# Computed effects of sequence changes in a nanobody against a helix-turn-helix protein from *Ruegeria* sp.

The target is a helix-turn-helix domain-containing protein from *Ruegeria* sp., possibly represented here by only one of its domains. The binder is a nanobody. Both chains are numbered sequentially from their first residue, so the nanobody numbers do not follow an antibody numbering scheme.

Target sequence: MSLRDLLPLSLREVADHAGAHIACAVALEFGGTVWRVPSHKTHPDAVRLRDLVGEAPVITLTLTLGGHSLDVPLARRAVVRWLAERGMGTTAIAARLHMTRSTVRRYMREGRG

Starting nanobody sequence: QVQLVETGGGLVQAGGSLRLSCAASGNRLNLLARGWFRQAPGKQRELVAAIFEDDSTVYADSVKGRFTISRDNTKGSVYLQMNSLKPEDTAVYYCAANFKSRSGGISNYWGRGTQVTVSS

This is the structural model for those sequences.
């Protein structure tokens, strides 16, 4: 099951325009908020995302969805998978996302397929 | 309704140059940011270059030093000067742009694309 398939529908739009990795980064950094997509590469949020996923996906996001407001879901199943793919261990993921290790492991099993 | 129209594509020998142009048809558009993307057969679309309202620019690493994005505000046009072309630059090139409406909303548009073919 791909990262895109684990994303809630509202973030699949981000994934379709700018990629699943930046959609997961948006969920990680801005989940649970109403968030305005940056319209310029110098915006602090654009810089933060660039540090996570590189410049090209961020510029693509600004050109396609810049200025739009999004209700950003937590997308924990997708974010857990994405952080694991980046090499983060279960304990570190649990700490970063304020989850139990048991829940992190369960989410990793649910996304397997 | 806005249309973006790319021109300037074609067939060129490696080491050659092409200049792409992108014009917005439609009136009273406040262009915020503009970019060029490309897609080669069997590959994902990738950012090539972008230019913002303040004239700041971004380039893909693969084109830095060879390609230059620019704009002409009097014509509402954006250009991509492509020098020292390589067969790897062969792709359909798309123009994209953000527009700010009079109500303050932002709309995003793509062109139909223009083919660039670089022969070895």
């Amino acid at each position: 099951m791909s990262l895109r398939d684990l994303l809630p529908l509202s973030l699949r739009e981000v994934a379709d325009h700018a990629g699943a990795h930046i959609a997961c980064a948006v969920a990680l950094e801005f989940g649970g908020t109403v968030w305005r997509v940056p319209s310029h590469k110098t915006h602090p949020d654009a810089v933060r995302l660039r540090d996570l996923v590189g410049e090209a996906p961020v510029i693509t996001l600004t050109l396609t969805l810049g200025g739009h407001s999004l209700d950003v879901p937590l997308a924990r199943r997708a974010v857990v998978r994405w952080l694991a793919e980046r090499g983060m261990g279960t304990t570190a993921i649990a700490a970063r996302l304020h989850m139990t290790r048991s829940t992190v492991r369960r989410y990793m099993r649910e996304g397997r397929g | 309704q806005v249309q973006l129209v790319e021109t300037g594509g074609g067939l060129v020998q490696a080491g050659g140059s092409l200049r792409l142009s992108c014009a917005a048809s439609g009136n009273r558009l406040n262009l915020l940011a503009r970019g060029w993307f490309r897609q080669a057969p069997g590959k994902q679309r990738e950012l090539v270059a972008a230019i913002f309202e303040d004239d700041s620019t971004v380039y893909a690493d693969s084109v830095k030093g060879r390609f230059t994005i620019s704009r002409d505000n009097t014509k509402g046009s954006v250009y991509l000067q492509m020098n020292s072309l390589k067969p790897e630059d062969t792709a359909v090139y798309y123009c994209a742009a953000n527009f700010k409406s009079r109500s303050g909303g932002i709309s995003n548009y793509w062109g139909r694309g223009t083919q660039v073919t670089v022969s070895s």

All structures and binding effects described here were computed by a model, and none was measured in the laboratory.

## 1. Serine 56 to glycine and asparagine 98 to isoleucine

The mutant combining serine 56 to glycine with asparagine 98 to isoleucine showed poorer predicted binding than the starting design, which was the first running best and remained so. Ser56 lies in the binder's second binding loop (CDR2) and made only slight contact with the target's loop residues His40 and Lys41. Asn98, in the third loop (CDR3), did more: its side chain hydrogen-bonded to the backbone of the target's Thr62 and rested against Leu63, both on a helix. The model could not place the mutant reliably on the target, so there were no new contacts to compare. Isoleucine cannot make the side-chain hydrogen bond that asparagine made, which may have contributed, but the two swaps were not separated.

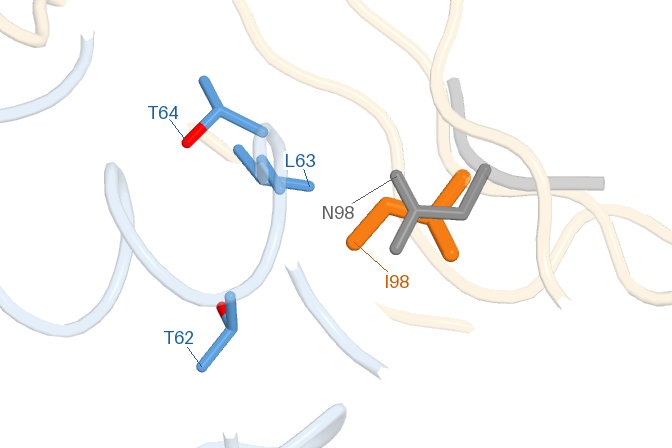
Close-up of asparagine 98 to isoleucine in the binder, with the old side chain in gray, the new one in orange, and the target's Thr62, Leu63 and Thr64 in blue. The close-ups each come from a single predicted structure, whose polar contacts are dashed; the description keeps to bonds found in a majority of the models.

## 2. Phenylalanine 52 to leucine and isoleucine 106 to glycine

For the mutant with phenylalanine 52 to leucine and isoleucine 106 to glycine, the predicted strength of binding shrank, and the starting design stayed the running best. Phe52, in CDR2, had lain against the target's His40, Lys41 and Ile59, bridging a loop and a helix. Ile106, in CDR3, had covered the target's Gly67 on a strand. Neither replacement could be assigned contacts, because the modelled complex was too uncertain. Both swaps removed nonpolar bulk, leucine by giving up the aromatic ring and glycine by giving up the side chain altogether. That shared loss may explain the decline, though not how much each position contributed.

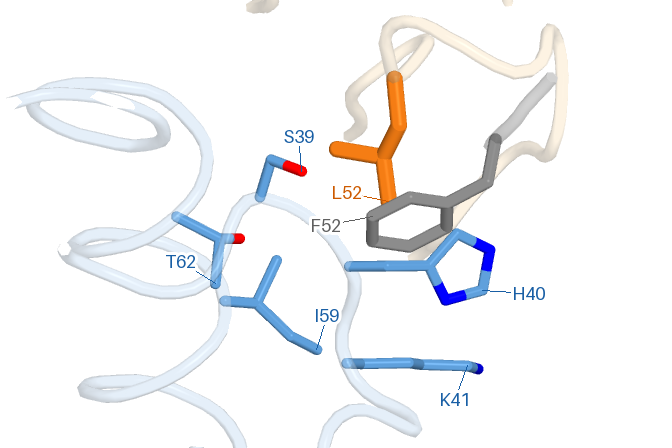
Close-up of phenylalanine 52 to leucine in the binder, with the target's Ser39, His40, Lys41, Ile59 and Thr62.

## 3. Phenylalanine 52 to isoleucine and serine 56 to aspartate

With the running best as the baseline, phenylalanine 52 to isoleucine together with serine 56 to aspartate was predicted to lower affinity for the target. The swaps were not kept. Both residues belong to CDR2 and face the same part of the target: Phe52 covered His40, Lys41 and Ile59, while Ser56 lightly met His40 and Lys41. The new aspartate brought a negative charge towards a positively charged lysine, which might have looked favorable on charge alone. The model nevertheless found no dependable placement for the complex, so no such pairing could be confirmed. Loss of the aromatic ring at position 52 is a plausible cause, but the aspartate could also have contributed.

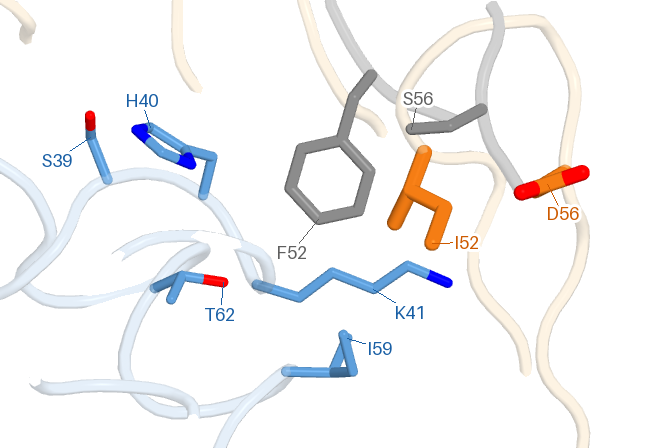
Close-up of phenylalanine 52 to isoleucine and serine 56 to aspartate in the binder, with the target's Ser39, His40, Lys41, Ile59 and Thr62.

## 4. Asparagine 98 to leucine

The asparagine 98 to leucine mutant showed better predicted binding and became the running best. This swap in CDR3 exchanged a polar side chain for a nonpolar one. Asn98 had hydrogen-bonded to the backbone of the target's Thr62 and touched Leu63. Leu98 gave up both interactions and settled instead against Ser39 and Gly66, two loop residues of the target. The gain suggests that nonpolar contact at this position can outweigh the lost hydrogen bond. The earlier isoleucine result does not contradict this, since that swap was tested only alongside a change at position 56.

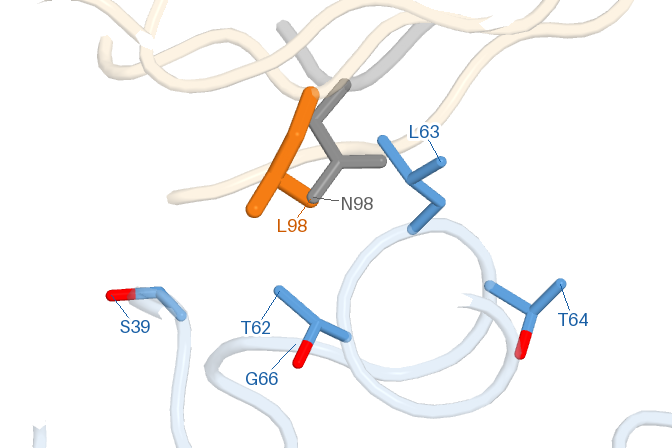
Close-up of asparagine 98 to leucine in the binder, with the target's Ser39, Thr62, Leu63, Thr64 and Gly66.

## 5. Arginine 34 to alanine

For the arginine 34 to alanine mutant, the predicted strength of binding grew, and the swap was carried forward together with Leu98. Position 34 is in the first binding loop (CDR1), at the margin of the contact area. Arg34 had only grazed the target's Leu63, and Ala34 did much the same. The improvement therefore did not come from a visible new interaction. A likely reason is that alanine removed a positive charge from beside a nonpolar leucine without having to replace any substantial contact.

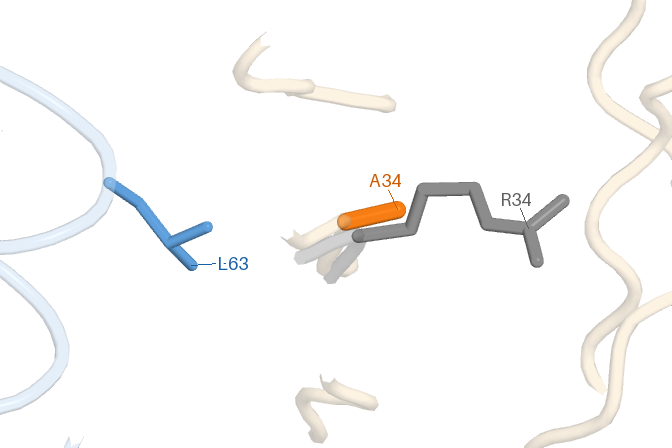
Close-up of arginine 34 to alanine in the binder, with the target's Leu63.

## 6. Glycine 35 to valine

With the running best as the baseline, glycine 35 to valine was predicted to lower affinity for the target by a large margin. The mutant was set aside. Gly35 sits next to Ala34 in CDR1 and also came lightly up to the target's Leu63. Valine is nonpolar, as is Leu63, so polarity alone would not predict a penalty. The model, however, lost its reliable placement of the binder. The probable problem is size: glycine has no side chain beyond a hydrogen, and this position may have no room for a branched one.

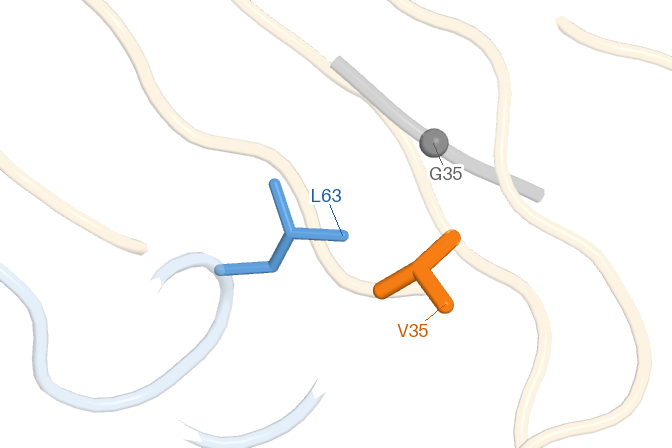
Close-up of glycine 35 to valine in the binder, with the target's Leu63.

## 7. Glycine 35 to isoleucine

The glycine 35 to isoleucine mutant showed far poorer predicted binding, so the running best still carried glycine here. The original residue's contact with the target's Leu63 was again slight, and again the mutant complex could not be positioned with any certainty. Isoleucine is larger than valine and equally nonpolar. The result is consistent with the same inference, that added bulk at position 35 is poorly tolerated, although no contacts were available to show where a clash might occur.

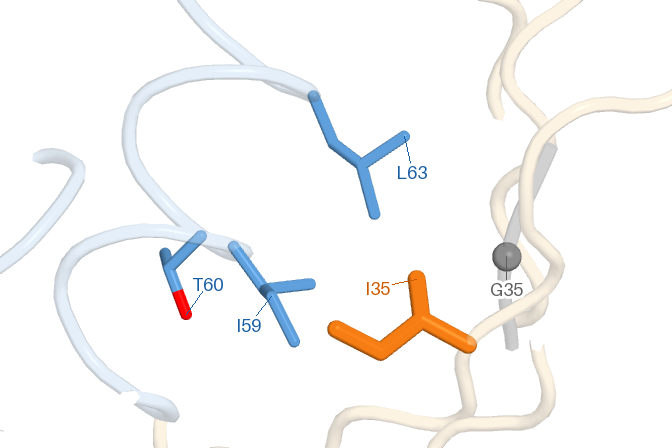
Close-up of glycine 35 to isoleucine in the binder, with the target's Ile59, Thr60 and Leu63.

## 8. Glutamate 53 to aspartate and valine 58 to tyrosine

For the mutant with glutamate 53 to aspartate and valine 58 to tyrosine, the predicted strength of binding grew, and both swaps entered the running best. They lie in CDR2. Glu53 had no lasting contact with the target, whereas Asp53, which keeps the negative charge on a shorter side chain, just reached His40. Val58 had rested against Lys41, Glu55 and Ile59. Tyr58 left Lys41 but covered Glu55, Ala56 and Ile59, all on one target helix. The larger aromatic side chain is a reasonable explanation for the gain, but the pair was tested together and the credit cannot be divided.

In this new running best, Leu98 touched Thr62 and Leu63 as well as Ser39 and Gly66.

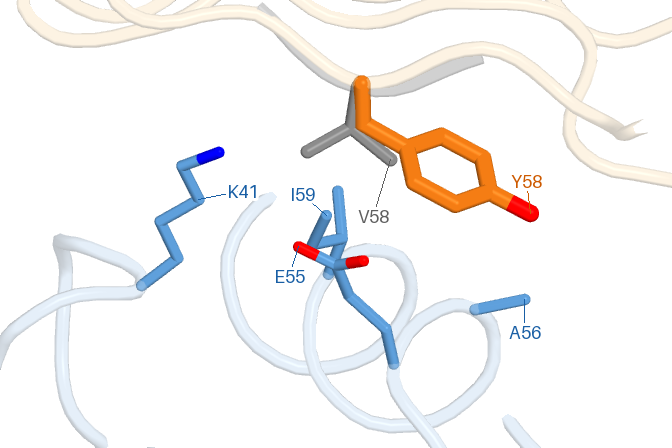
Close-up of valine 58 to tyrosine in the binder, with the target's Lys41, Glu55, Ala56 and Ile59.

## 9. Tyrosine 58 to lysine

With the running best as the baseline, tyrosine 58 to lysine was predicted to lower affinity for the target greatly. Tyr58 was therefore retained. Lys58 formed a salt bridge with the target's Glu55 and still touched Ile59, but it no longer met Ala56. Other contacts disappeared too: the hydrogen bond from the binder's Asp54 to His40, the one from the backbone of Thr57 to Lys41, and Leu98's contact with Leu63. The new charge pairing apparently did not compensate for the loss of the aromatic side chain and these neighboring interactions.

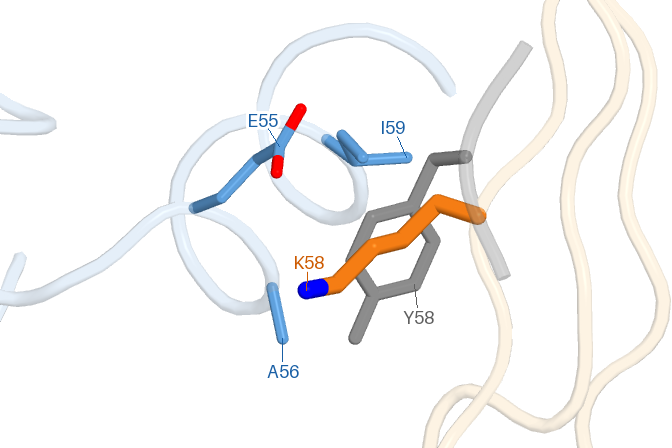
Close-up of tyrosine 58 to lysine in the binder, with the target's Glu55, Ala56 and Ile59.

## 10. Isoleucine 106 to asparagine

The isoleucine 106 to asparagine mutant showed essentially unchanged predicted binding, and the running best was left as it was. In CDR3, Ile106 had made nonpolar contact with the target's Gly67. Asn106 hydrogen-bonded to Ser39 and to the backbone of Gly66, while also resting against Gly66. Elsewhere, Asp54 gained contact with His40 and Leu98 lost contact with Thr62. A fair inference is that polar interactions replaced nonpolar contact at roughly equal value, so position 106 seems able to accept either kind of side chain.

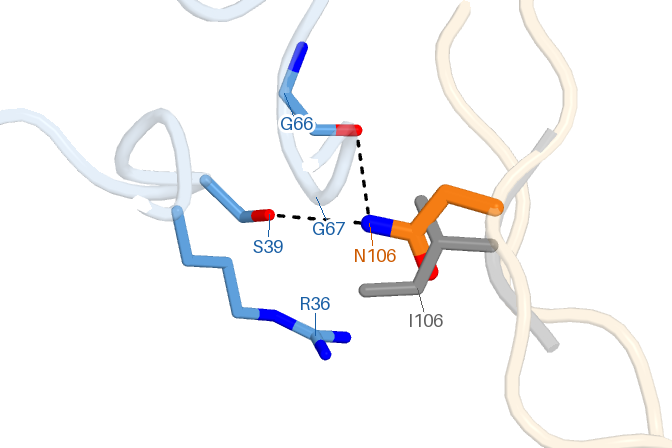
Close-up of isoleucine 106 to asparagine in the binder, with the target's Arg36, Ser39, Gly66 and Gly67.

## 11. Alanine 34 to serine and glycine 105 to arginine

For the mutant with alanine 34 to serine and glycine 105 to arginine, the predicted strength of binding persisted at about the same level. Neither swap was adopted. Ser34, in CDR1, grazed the target's Leu63 just as Ala34 had. In CDR3, neither Gly105 nor Arg105 held a steady contact with the target. Leu98 lost its contacts with Thr62 and Leu63, yet the prediction hardly moved, and the listed contacts do not explain why. Serine is small and uncharged like alanine, which fits its apparent tolerance at position 34, although opposing effects from the two swaps cannot be excluded.

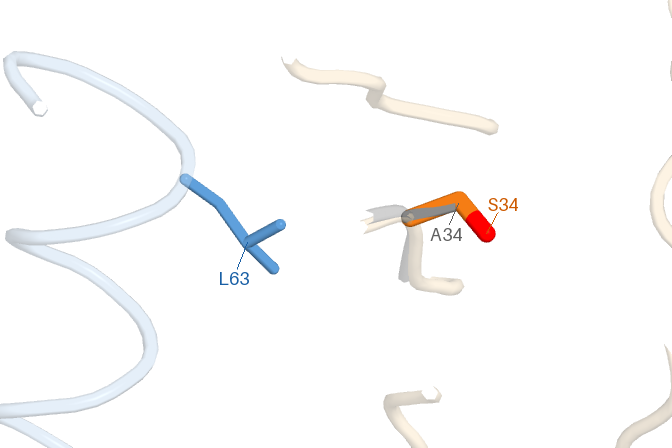
Close-up of alanine 34 to serine in the binder, with the target's Leu63.

## 12. Phenylalanine 52 to methionine and aspartate 53 to tyrosine

With the running best as the baseline, phenylalanine 52 to methionine combined with aspartate 53 to tyrosine was predicted to lower affinity for the target. The running best kept Phe52 and Asp53. Met52 still touched His40 and Lys41 but lost Ile59 on the target's helix. Tyr53 made fuller contact with His40 than Asp53 had. Against that gain, the Thr57 backbone hydrogen bond to Lys41 was lost, as were Leu98's contacts with Thr62 and Leu63. Methionine is nonpolar but not aromatic, so the result fits a preference for a ring at position 52. The change at position 53 leaves that inference uncertain.

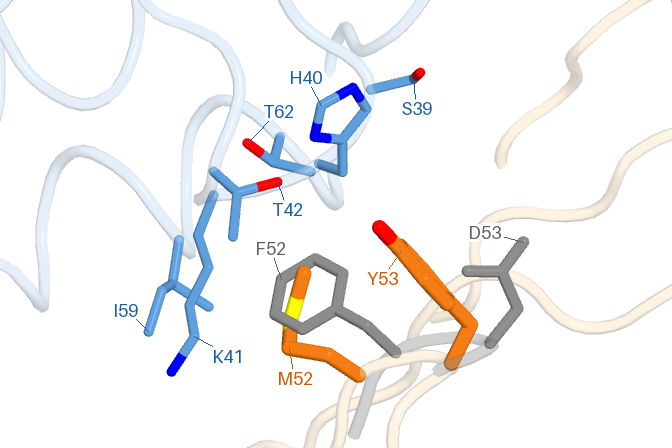
Close-up of phenylalanine 52 to methionine and aspartate 53 to tyrosine in the binder, with the target's Ser39, His40, Lys41, Thr42, Ile59 and Thr62.

## 13. Leucine 98 to proline

The leucine 98 to proline mutant showed poorer predicted binding, and leucine stayed in place. Leu98 had reached four target residues from CDR3: Ser39, Thr62, Leu63 and Gly66. Pro98 kept only Leu63. A new contact between the binder's Asp54 and His40 did not offset this. Proline is also nonpolar, so polarity does not account for the difference. Its smaller, more rigid side chain probably covered less of the target's surface.

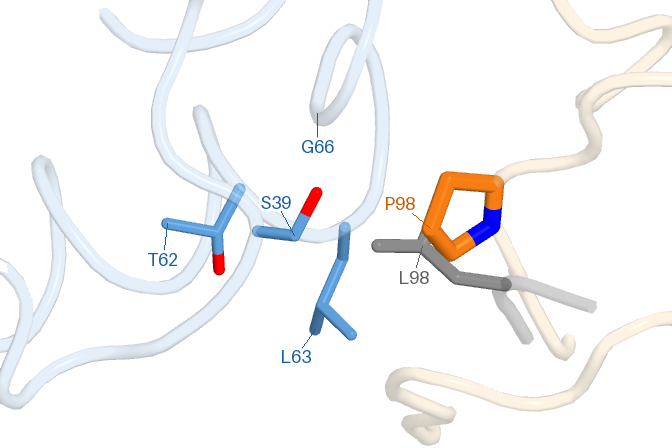
Close-up of leucine 98 to proline in the binder, with the target's Ser39, Thr62, Leu63 and Gly66.

## 14. Tyrosine 58 to leucine

For the tyrosine 58 to leucine mutant, the predicted strength of binding shrank sharply, and the running best did not change. Leu58 touched only Glu55, having lost Ala56 and Ile59 from the target's helix. The Asp54 hydrogen bond to His40 also vanished, along with Leu98's contacts with Thr62 and Leu63. A nonpolar side chain was evidently not sufficient in the model. The smaller, non-aromatic leucine probably could not cover the area that tyrosine had occupied.

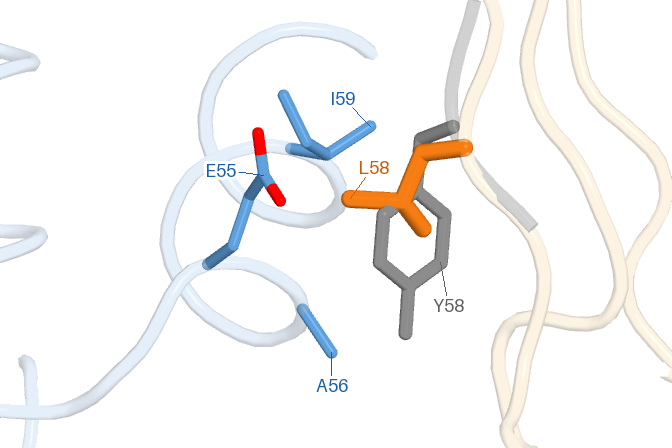
Close-up of tyrosine 58 to leucine in the binder, with the target's Glu55, Ala56 and Ile59.

## 15. Phenylalanine 52 to arginine

With the running best as the baseline, phenylalanine 52 to arginine was predicted to lower affinity for the target, and the swap was not retained. Arg52 hydrogen-bonded to the backbone of Ser39 and to His40, which it also touched. Two further hydrogen bonds appeared, from the binder's Arg45 to the backbone of His17 and from its Asn108 to His68. But position 52 lost contact with Lys41 and Ile59, the hydrogen bonds from Asp54 to His40 and from the Thr57 backbone to Lys41 disappeared, and Leu98 left Thr62. The added polar interactions apparently could not replace the aromatic contact spanning loop and helix.

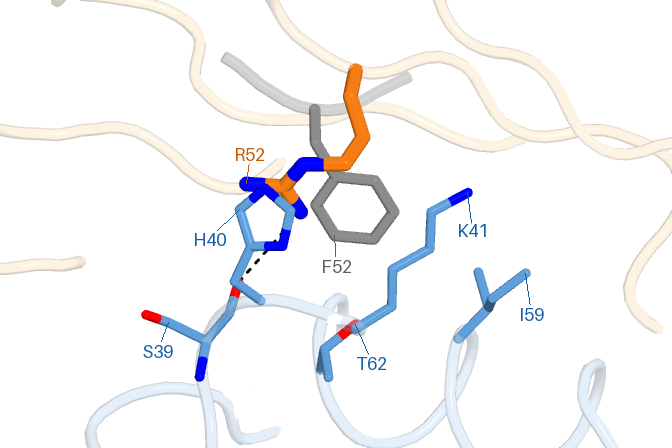
Close-up of phenylalanine 52 to arginine in the binder, with the target's Ser39, His40, Lys41, Ile59 and Thr62.

## 16. Tyrosine 58 to isoleucine

The tyrosine 58 to isoleucine mutant showed poorer predicted binding, so tyrosine was kept. Ile58 touched Lys41, Glu55 and Ile59, the same target residues that the original Val58 had met, but it lost Ala56. The Thr57 backbone hydrogen bond to Lys41 was also absent. Isoleucine is nonpolar but lacks tyrosine's ring, and the result supports the inference that an aromatic side chain suits this helix surface better.

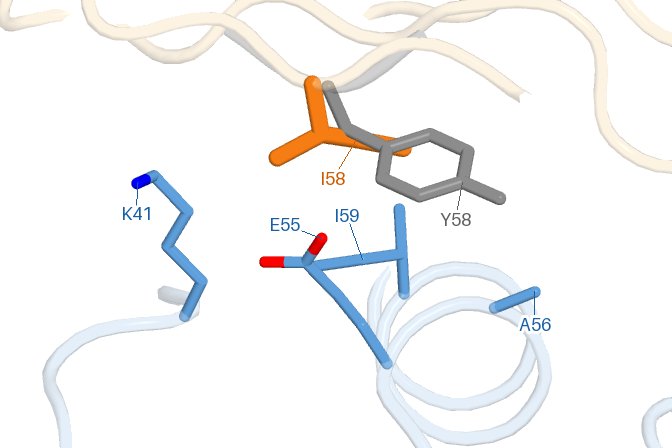
Close-up of tyrosine 58 to isoleucine in the binder, with the target's Lys41, Glu55, Ala56 and Ile59.

## 17. Aspartate 53 to glycine and tyrosine 58 to methionine

For the mutant with aspartate 53 to glycine and tyrosine 58 to methionine, the predicted strength of binding shrank, and neither swap was carried forward. Met58 touched the same three target residues as Tyr58: Glu55, Ala56 and Ile59. Gly53 lost the light contact that Asp53 had made with His40. The contact list alone thus shows little reason for the decline. Loss of the aromatic ring at position 58 may have mattered, as may loss of the negative charge at position 53, but the pair does not distinguish them.

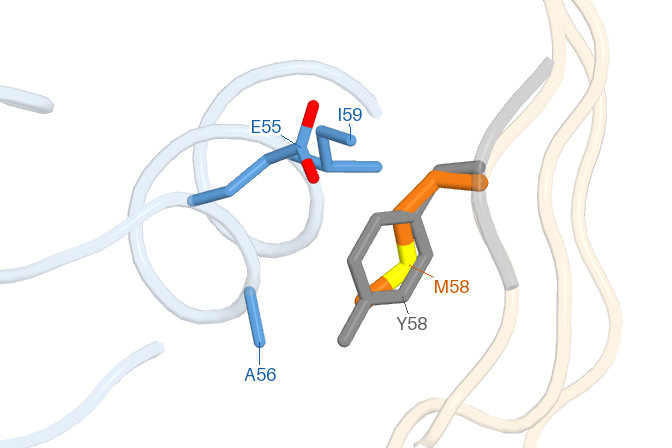
Close-up of tyrosine 58 to methionine in the binder, with the target's Glu55, Ala56 and Ile59.

## 18. Tyrosine 58 to lysine and isoleucine 106 to tryptophan

With the running best as the baseline, tyrosine 58 to lysine combined with isoleucine 106 to tryptophan was predicted to lower affinity for the target by a wide margin. The running best was unchanged. Lys58 again paired with Glu55 and touched Ile59, while Trp106 spread over Arg36, Ser39 and Gly67. Asp53 gained a hydrogen bond to His40, and Asn108 gained one to His68 plus contact with Leu65. The hydrogen bonds from Asp54 to His40 and from the Thr57 backbone to Lys41 were lost, as was Leu98's contact with Thr62. Lysine alone had already been strongly unfavorable, and the wider tryptophan contact evidently did not rescue it. The effect of tryptophan by itself remains unknown.

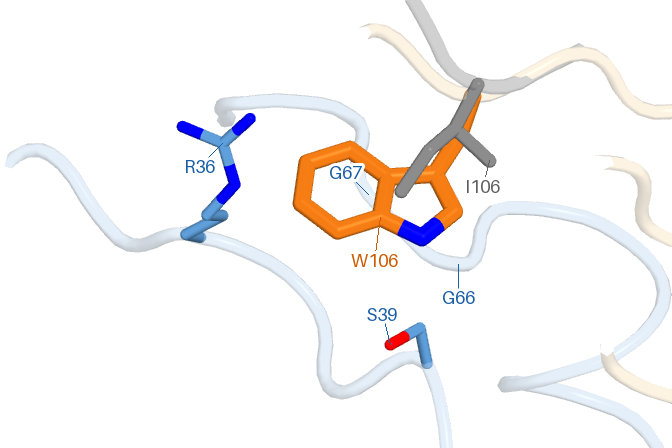
Close-up of isoleucine 106 to tryptophan in the binder, with the target's Arg36, Ser39, Gly66 and Gly67.

## The overall best design

The overall best was the mutant carrying arginine 34 to alanine, glutamate 53 to aspartate, valine 58 to tyrosine and asparagine 98 to leucine. Its predicted binding was far better than that of the starting design, and the model placed it on the target with confidence.

Final nanobody sequence: QVQLVETGGGLVQAGGSLRLSCAASGNRLNLLAAGWFRQAPGKQRELVAAIFDDDSTYYADSVKGRFTISRDNTKGSVYLQMNSLKPEDTAVYYCAALFKSRSGGISNYWGRGTQVTVSS

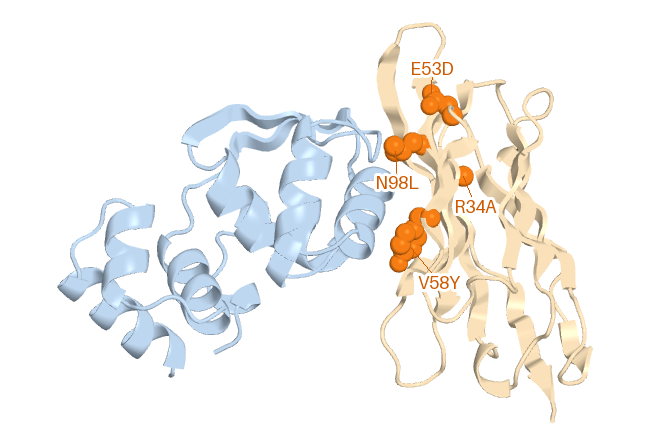
The whole final complex, with the target in pale blue, the binder in pale orange, and the side chains that differ from the starting design as orange spheres.

## What this target wants from a binder

The predictions favor an aromatic side chain at binder position 58, lying along the target's helix at Glu55, Ala56 and Ile59. Lysine, leucine and isoleucine each weakened predicted binding when tested alone, and methionine did so alongside a second swap. A salt bridge to Glu55 was no substitute for tyrosine. Position 52 also favors its original phenylalanine, which spans His40, Lys41 and Ile59. Arginine was worse alone, while leucine, isoleucine and methionine were worse in combinations that leave their separate effects less certain.

At position 98, the predictions favor leucine, in contact with Ser39, Thr62, Leu63 and Gly66, over asparagine or proline. Isoleucine was not tested there alone. Position 34 favors a small, uncharged residue near Leu63: alanine improved on arginine, and serine appeared tolerable in a paired test. Position 35 is best left as glycine, since both larger residues tried there were strongly unfavorable.

Position 106 is more permissive, with isoleucine and asparagine predicted to be about equal. Aspartate at position 53 belongs to the best design, but its own contribution was never isolated.

The rest of the final interface was not varied, so its importance is inferred from contacts alone. Phe37, Leu47 and Trp110 supply nonpolar and aromatic contact to the target's helices. Asp54 hydrogen-bonds to His40, the Thr57 backbone to Lys41, and the Asn108 side chain to the backbone of Leu63. Preserving these while keeping broad contact at positions 52, 58 and 98 is the course the predictions favor. They caution against exchanging that contact for an isolated charge or hydrogen bond.